The binder covers a loop-rich surface of an NADPH-dependent oxidoreductase from Pseudoclavibacter. Several arginines line this surface, along with some aspartates and a cluster of phenylalanines and tyrosines. The binder is a helical minibinder of 66 residues. All structures and binding changes here are computed predictions, not lab measurements.

Target sequence: MTDAIPPAPPQPTRDELVAALRTRYGTDDVTPFDAVTPTILHQLRHRSVRRFSDRPVTEDELRAILTAAQAASTSSNQTSWSVIVVRDQAHKEELKPLIGDQTFIDKAPVLLFWVVDLHRFHLLADRAGVPAAATELLEATLVGFVDAALAAQNAAVAAESLGLGITYIGGARNHPEETAASLGLPPNAAVAFGMTLGWPSPTDRARIRPRPAPAMVVHHERYDDARMLPELDAFATRTNAFFAAYGRDFDWVAYITDHFRDYHDLHGRERLREALTALGLPSR

Starting binder: SLLDELFSDPDTPELKKEFKKFFLENGDFNSDLTYEELRKYFRTRPGGDKIPDEDIEQFYNQVFVL

At the outset, the binder's helix 4 and C-terminal tail make most of the contacts, from target R51 and T103, across the loop at D204 to R209, to the aromatics around Y246. Each candidate is built on the parent sequence, the best design so far. Replaced residues always belong to the binder, and their partners to the target.

The first candidate is F7I/F29Y/E57A/N61T. Binder F7 and F29 hydrogen-bond through their backbones to target R207 and R248 respectively, E57 forms a salt bridge with K107, and both E57 and N61 hydrogen-bond to T103. These replacements are predicted to disfavor binding. No reliable pose emerges, though alanine cannot keep the polar contacts of E57, which may contribute.

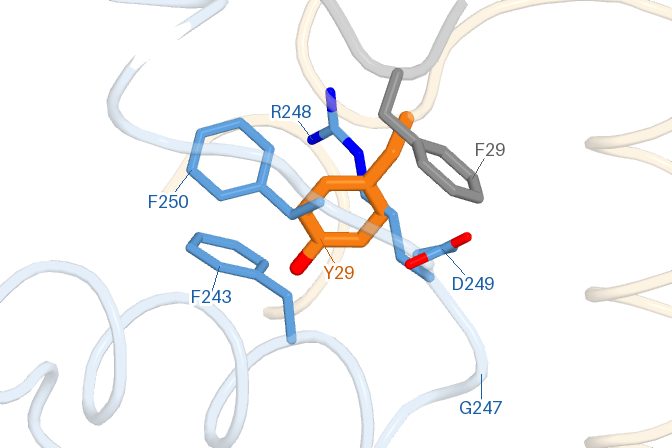
F29Y, overlaid on the parent's pose near target R248, D249 and F250, with the old side chain gray, the new one orange and target residues blue. These views use one predicted model apiece and draw its polar contacts as dashes; the text counts only contacts that most of the models share.

In S1D/F23L/Q62E, binder S1 has no steady partner, F23 rests on target G247 and R248, and Q62 lies against A206, R207, F242 and Y246. This variant is predicted to be a much stronger binder and becomes the parent sequence. D1 grazes A245, while L23 and E62 touch less than their predecessors. The gain may come from helix 1, where binder L2 and L3 now form backbone hydrogen bonds with target A245 and L3 meets Y246, but no single replacement can be credited.

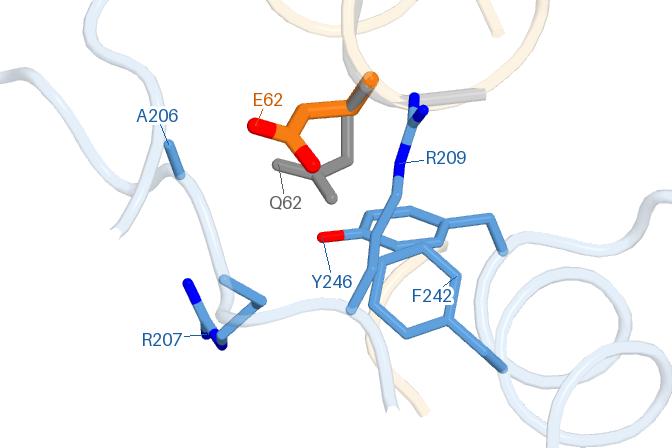
Q62E among target A206, R207, R209, F242 and Y246.

E54N/E62V/L66F alters binder E54, paired with target R51; E62, against A206; and L66, nestled among F243, F250 and Y255. The likely effect is that binding gets much weaker. V62 and F66 add packing, but the salt bridge at position 54 disappears, as does the hydrogen bond from binder N61 to target T103. The extra nonpolar contact apparently does not make up for what is disturbed.

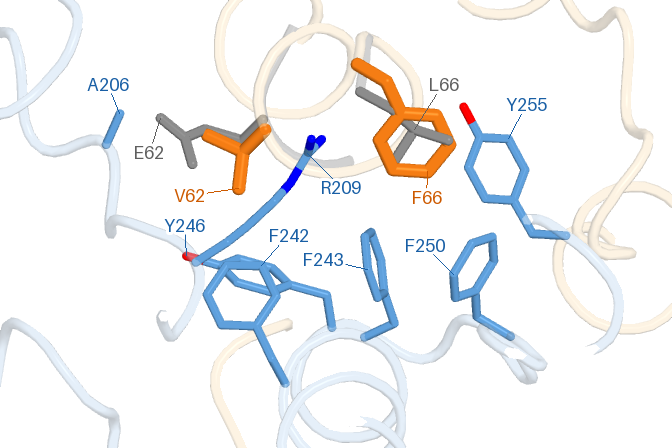
E62V/L66F with target R209, F242, F243, Y246, F250 and Y255.

L2S/E62L/V63D/F64D involves both ends of the chain. Binder L2 touches target R207, A245 and Y246, E62 touches A206, and V63 and F64 lean on R248. Modelled binding deteriorates sharply, and the complex has no dependable pose. Aspartates near an arginine might look attractive, but they probably sacrifice nonpolar packing, as would serine at position 2.

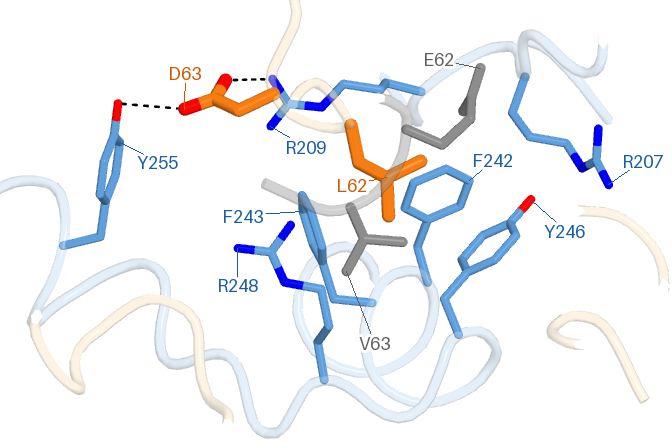
E62L/V63D near target R209, F242, Y246 and R248.

In P13D/K40D/E54D/E62Q, binder P13 and K40 have no lasting contacts, while E54 pairs with target R51 and E62 meets A206. Grafting these onto the parent sequence leaves its predicted grip about unchanged, and they are not kept. Q62 regains its broader contacts, D54 only brushes R51 and K107, and binder L3 loses its hydrogen bond to A245. Either the effects cancel, or neither glutamate is essential.

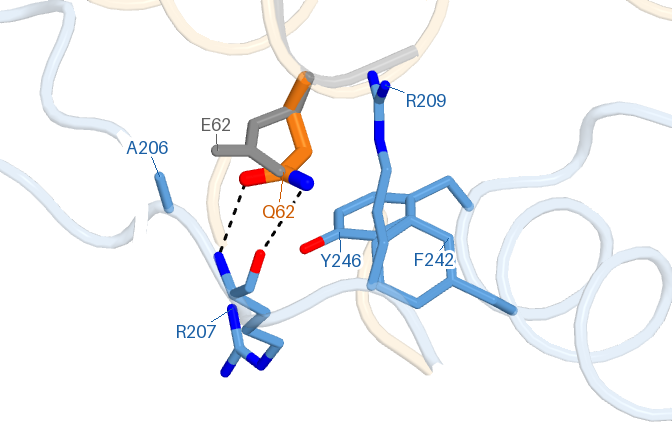
E62Q beside target A206, R207, F242 and Y246.

E5A/L24R/E54Y/N61Q changes binder E5 and E54, salt-bridged to target R207 and R51 respectively; L24, which skims D249; and N61, which contacts R50 and hydrogen-bonds to T103. Predicted affinity comes out far behind that of the parent sequence. The new contacts are uncertain, but removing two acids and adding an arginine plausibly suits this arginine-rich surface poorly.

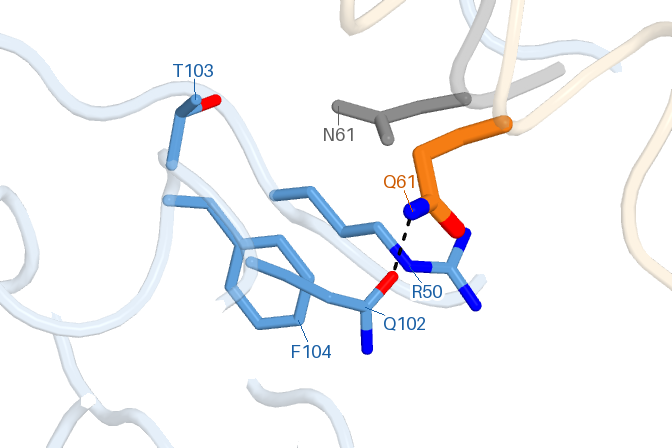
N61Q with target R50, Q102, T103 and F104.

Next is F29I/E54A/E62Q/F64Q. In the parent sequence, F29 lies on target A254, Y255 and D258, while E54, E62 and F64 meet R51, A206 and R248 respectively. The set is predicted to disfavor binding strongly, and no trustworthy pose results. Since E62Q is tolerated in an earlier combination, suspicion falls more on the two lost aromatic rings or on A54.

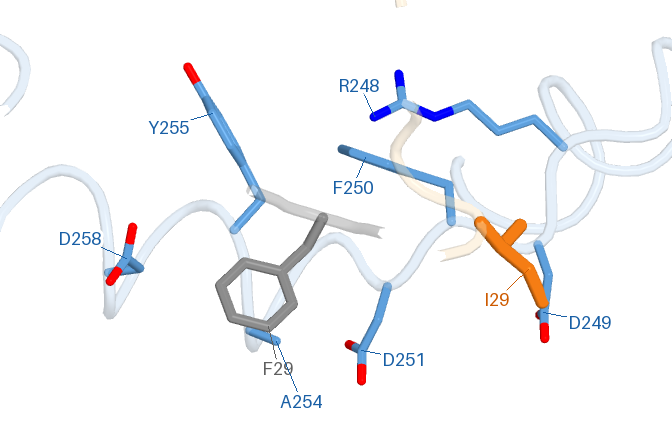
F29I, overlaid on the parent's pose beside target A254, Y255 and D258.

T12D/F29S/E54D/N61D combines binder T12, without a steady partner, with F29 on the target's Y255 patch, E54 on R51, and N61 on R50 and T103. The variant is expected to be a weaker binder than the parent sequence. S29 contacts F250, D251 and Y255 but not A254 or D258. D54 and D61 both pair with R51, while binder D55 loses that arginine and E57 loses T103, so the added acid seems to rearrange the polar network without strengthening it.

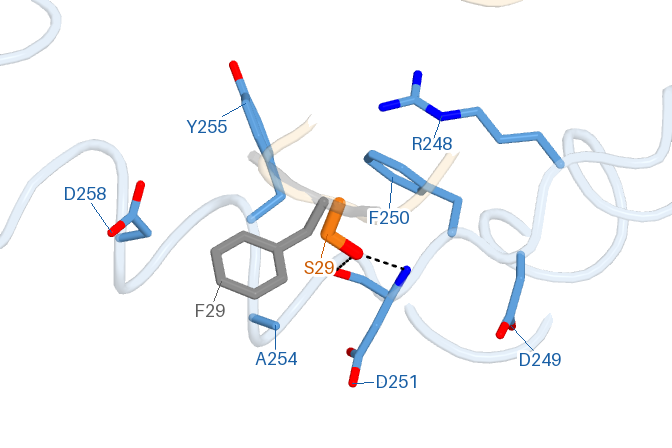
F29S among target F250, D251, A254, Y255 and D258.

In Y35Q/D55Y/L66M, binder Y35 rests on target T103, D55 pairs with R51, and L66 sits against F243, F250 and Y255. The computed effect is much weaker binding. With no credible pose, the lost charge at position 55 cannot be separated from altered packing at the other two.

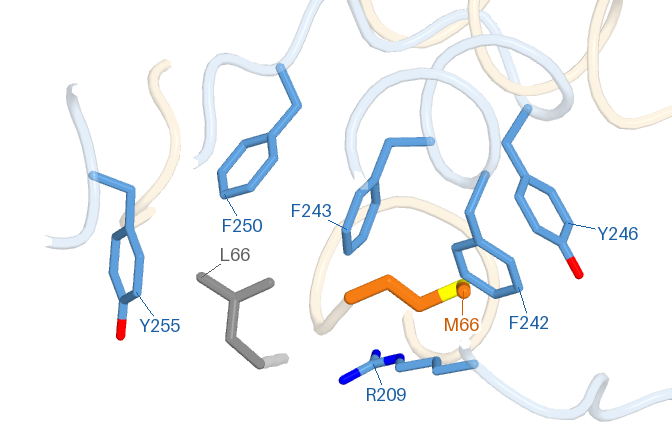
L66M, overlaid on the parent's pose among target F243, F250 and Y255.

L3A/E5R/N61D replaces binder L3, on target A245 and Y246; E5, paired with R207; and N61, hydrogen-bonded to T103. Predicted binding deteriorates severely, and the binder cannot be placed with confidence. R5 may repel R207, and alanine offers Y246 less surface than leucine does.

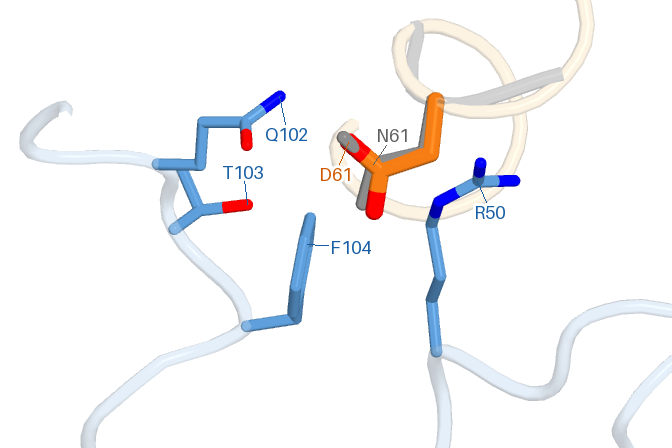
N61D beside target R50, Q102, T103 and F104.

In L2A/L3F/F29Q/F64Q, the binder's two leucines contact target A245 and Y246, F29 covers the Y255 patch, and F64 leans on R248. Grafting these replacements onto the parent sequence greatly loosens its modelled grip. The pose is unresolved, but shrinking one hydrophobic side chain and making two others polar is a plausible cause.

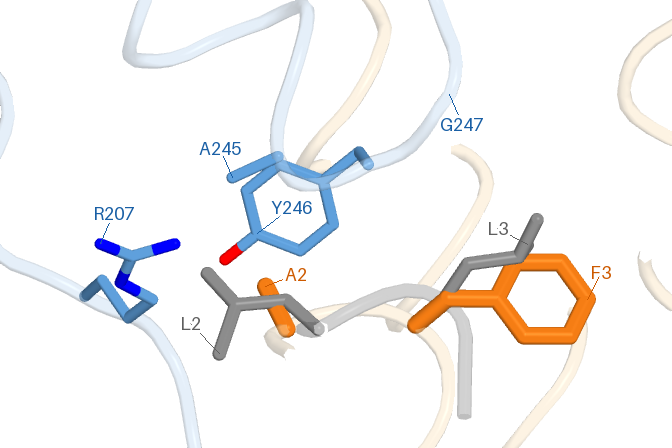
L2A/L3F near target R207, A245, Y246 and G247.

S31Q/Q58Y/E62V/L66Y changes binder S31, which grazes target R248; Q58, hydrogen-bonded to the R205 backbone; E62, on A206; and L66, in the aromatic cluster. Computed affinity falls far behind that of the parent sequence, with no well-defined pose. The tyrosines may be too bulky, and position 62 is again nonpolar, but neither explanation is isolated.

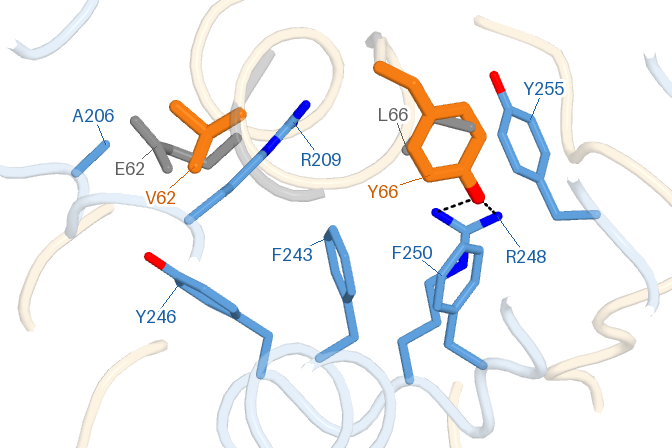
L66Y/E62V with target A206, R209, F243, F250 and Y255.

In D28G/F29W/E54D/F59Y, the backbone of binder D28 hydrogen-bonds to target R248, F29 covers A254, Y255 and D258, E54 pairs with R51, and F59 lies on Y246. These replacements are predicted to favor binding, and all four enter the parent sequence. W29 keeps the old contacts and extends to F250 and D251, while Y59 adds a hydrogen bond to the Y246 backbone. G28 retains the R248 bond, and D54 scarcely reaches R51. The larger ring and the new hydroxyl are plausible contributors, though neither is tested alone.

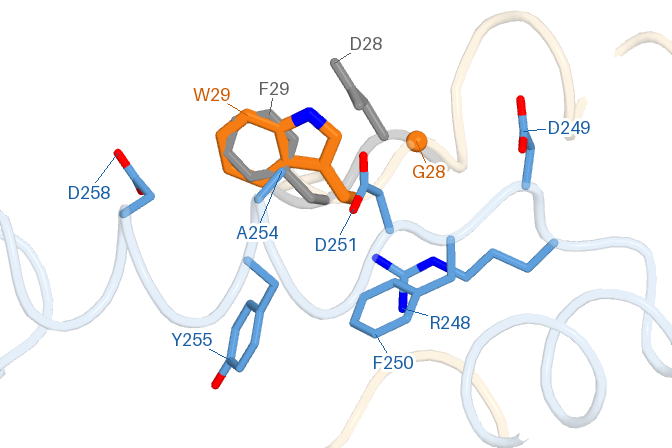
F29W/D28G with target R248, F250, D251, A254, Y255 and D258.

W29Y/Q58H/Y59F alters binder W29, spread over the target's Y255 patch; Q58, hydrogen-bonded to the T203 and R205 backbones; and Y59, bonded to that of Y246. This variant is predicted to bind more weakly than the parent sequence. Y29 no longer reaches F250, H58 gains A206 but loses the T203 bond, and F59 keeps only its packing. That fits a role for broad ring coverage and hydrogen bonds to the target backbone.

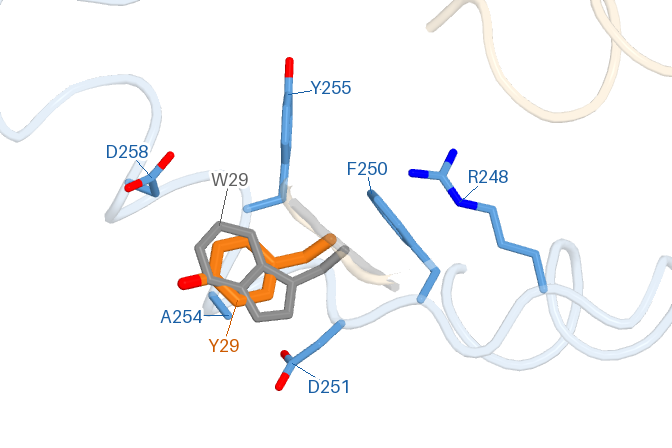
W29Y among target F250, D251, A254, Y255 and D258.

In L3H/Y35L/D54A/V65M, binder L3 contacts target A245 and Y246, Y35 meets T103, D54 brushes R51, and the V65 backbone hydrogen-bonds to R209. The expected effect is that binding gets much weaker. No reliable pose is available to explain it, although a polar histidine may sit poorly where leucine meets Y246.

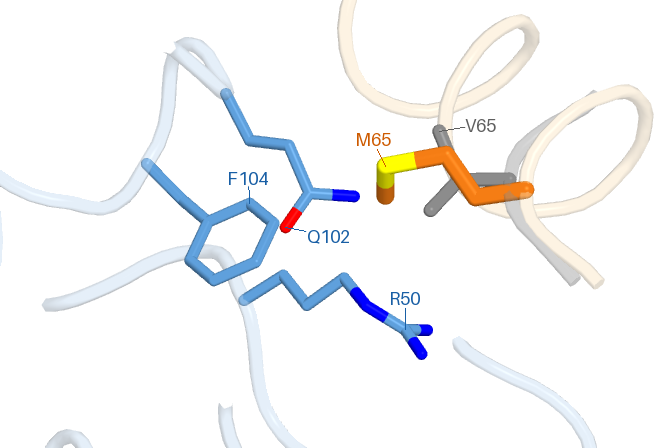
V65M near target R50, Q102 and F104.

D1E/L23V/G27D changes binder D1, which grazes target A245; L23, resting on G247; and G27, whose backbone bonds to R248. Computed binding deteriorates greatly. E1 and D27 form new salt bridges with R207 and R248 respectively, yet V23 makes only glancing contact and binder L2 loses both R207 and A245. Exposed salt bridges compete with water, and here they may be worth less than the packing and backbone bonds given up.

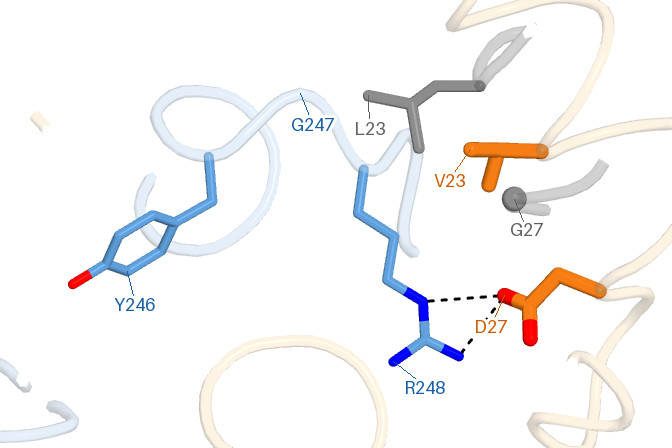
L23V/G27D beside target Y246, G247 and R248.

In L23F/D54Q/E57N/E62L, binder L23 touches target G247, D54 skims R51, E57 engages T103 and K107, and E62 now hydrogen-bonds to the R207 backbone as well as meeting A206 and Y246. Predicted affinity comes out far behind, and the pose is uncertain. Asparagine cannot form the K107 salt bridge and a leucine side chain cannot hydrogen-bond, either of which could matter.

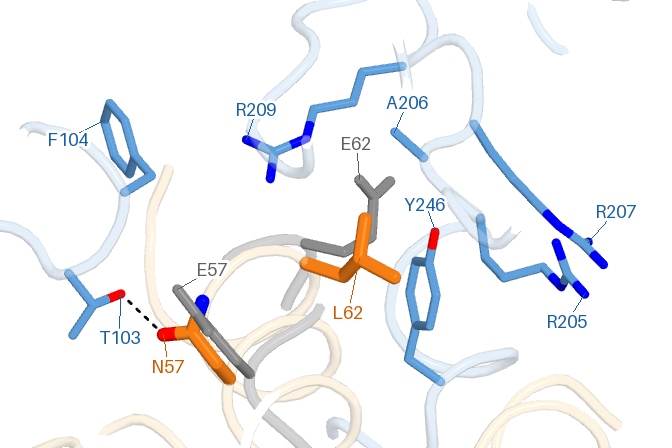
E62L/E57N with target T103, A206, R207, R209 and Y246.

The best design overall carries S1D/F23L/Q62E and D28G/F29W/E54D/F59Y. It has a confidently modelled interface and is predicted to bind far better than the starting binder.

Final binder: DLLDELFSDPDTPELKKEFKKFLLENGGWNSDLTYEELRKYFRTRPGGDKIPDDDIEQYYNEVFVL

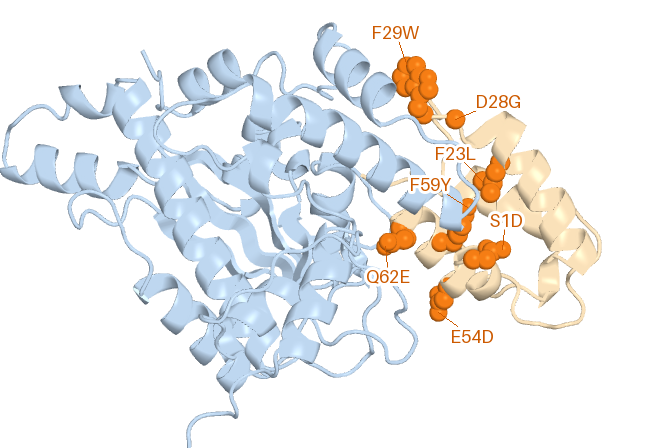
The final complex, with the target pale blue, the binder pale orange and side chains that differ from the start as orange spheres.

The predictions favor a binder that surrounds the target's aromatics with nonpolar side chains: leucines at positions 2 and 3 against A245 and Y246, leucine at 23 on G247, tryptophan at 29 across F250 and Y255, and leucine at 66 beside F243. Binder V63 and F64 cover target R248, and the tail's backbone holds R209. Along helix 4 they favor well-placed polar groups: acids at 55 and 57 for target R51 and K107, asparagine at 61 for T103, and glutamine at 58 and tyrosine at 59 for the target backbone. Position 62 appears to accept glutamate or glutamine, and 54 either acid.

Because replacements always come in groups, each preference is an inference. The predictions argue against valine or leucine at 62, a non-aromatic residue at 29, small or polar residues at 2, 3 and 64, and loss of the acids at 5, 55 and 57. They also discourage adding salt bridges at the expense of existing packing and backbone hydrogen bonds.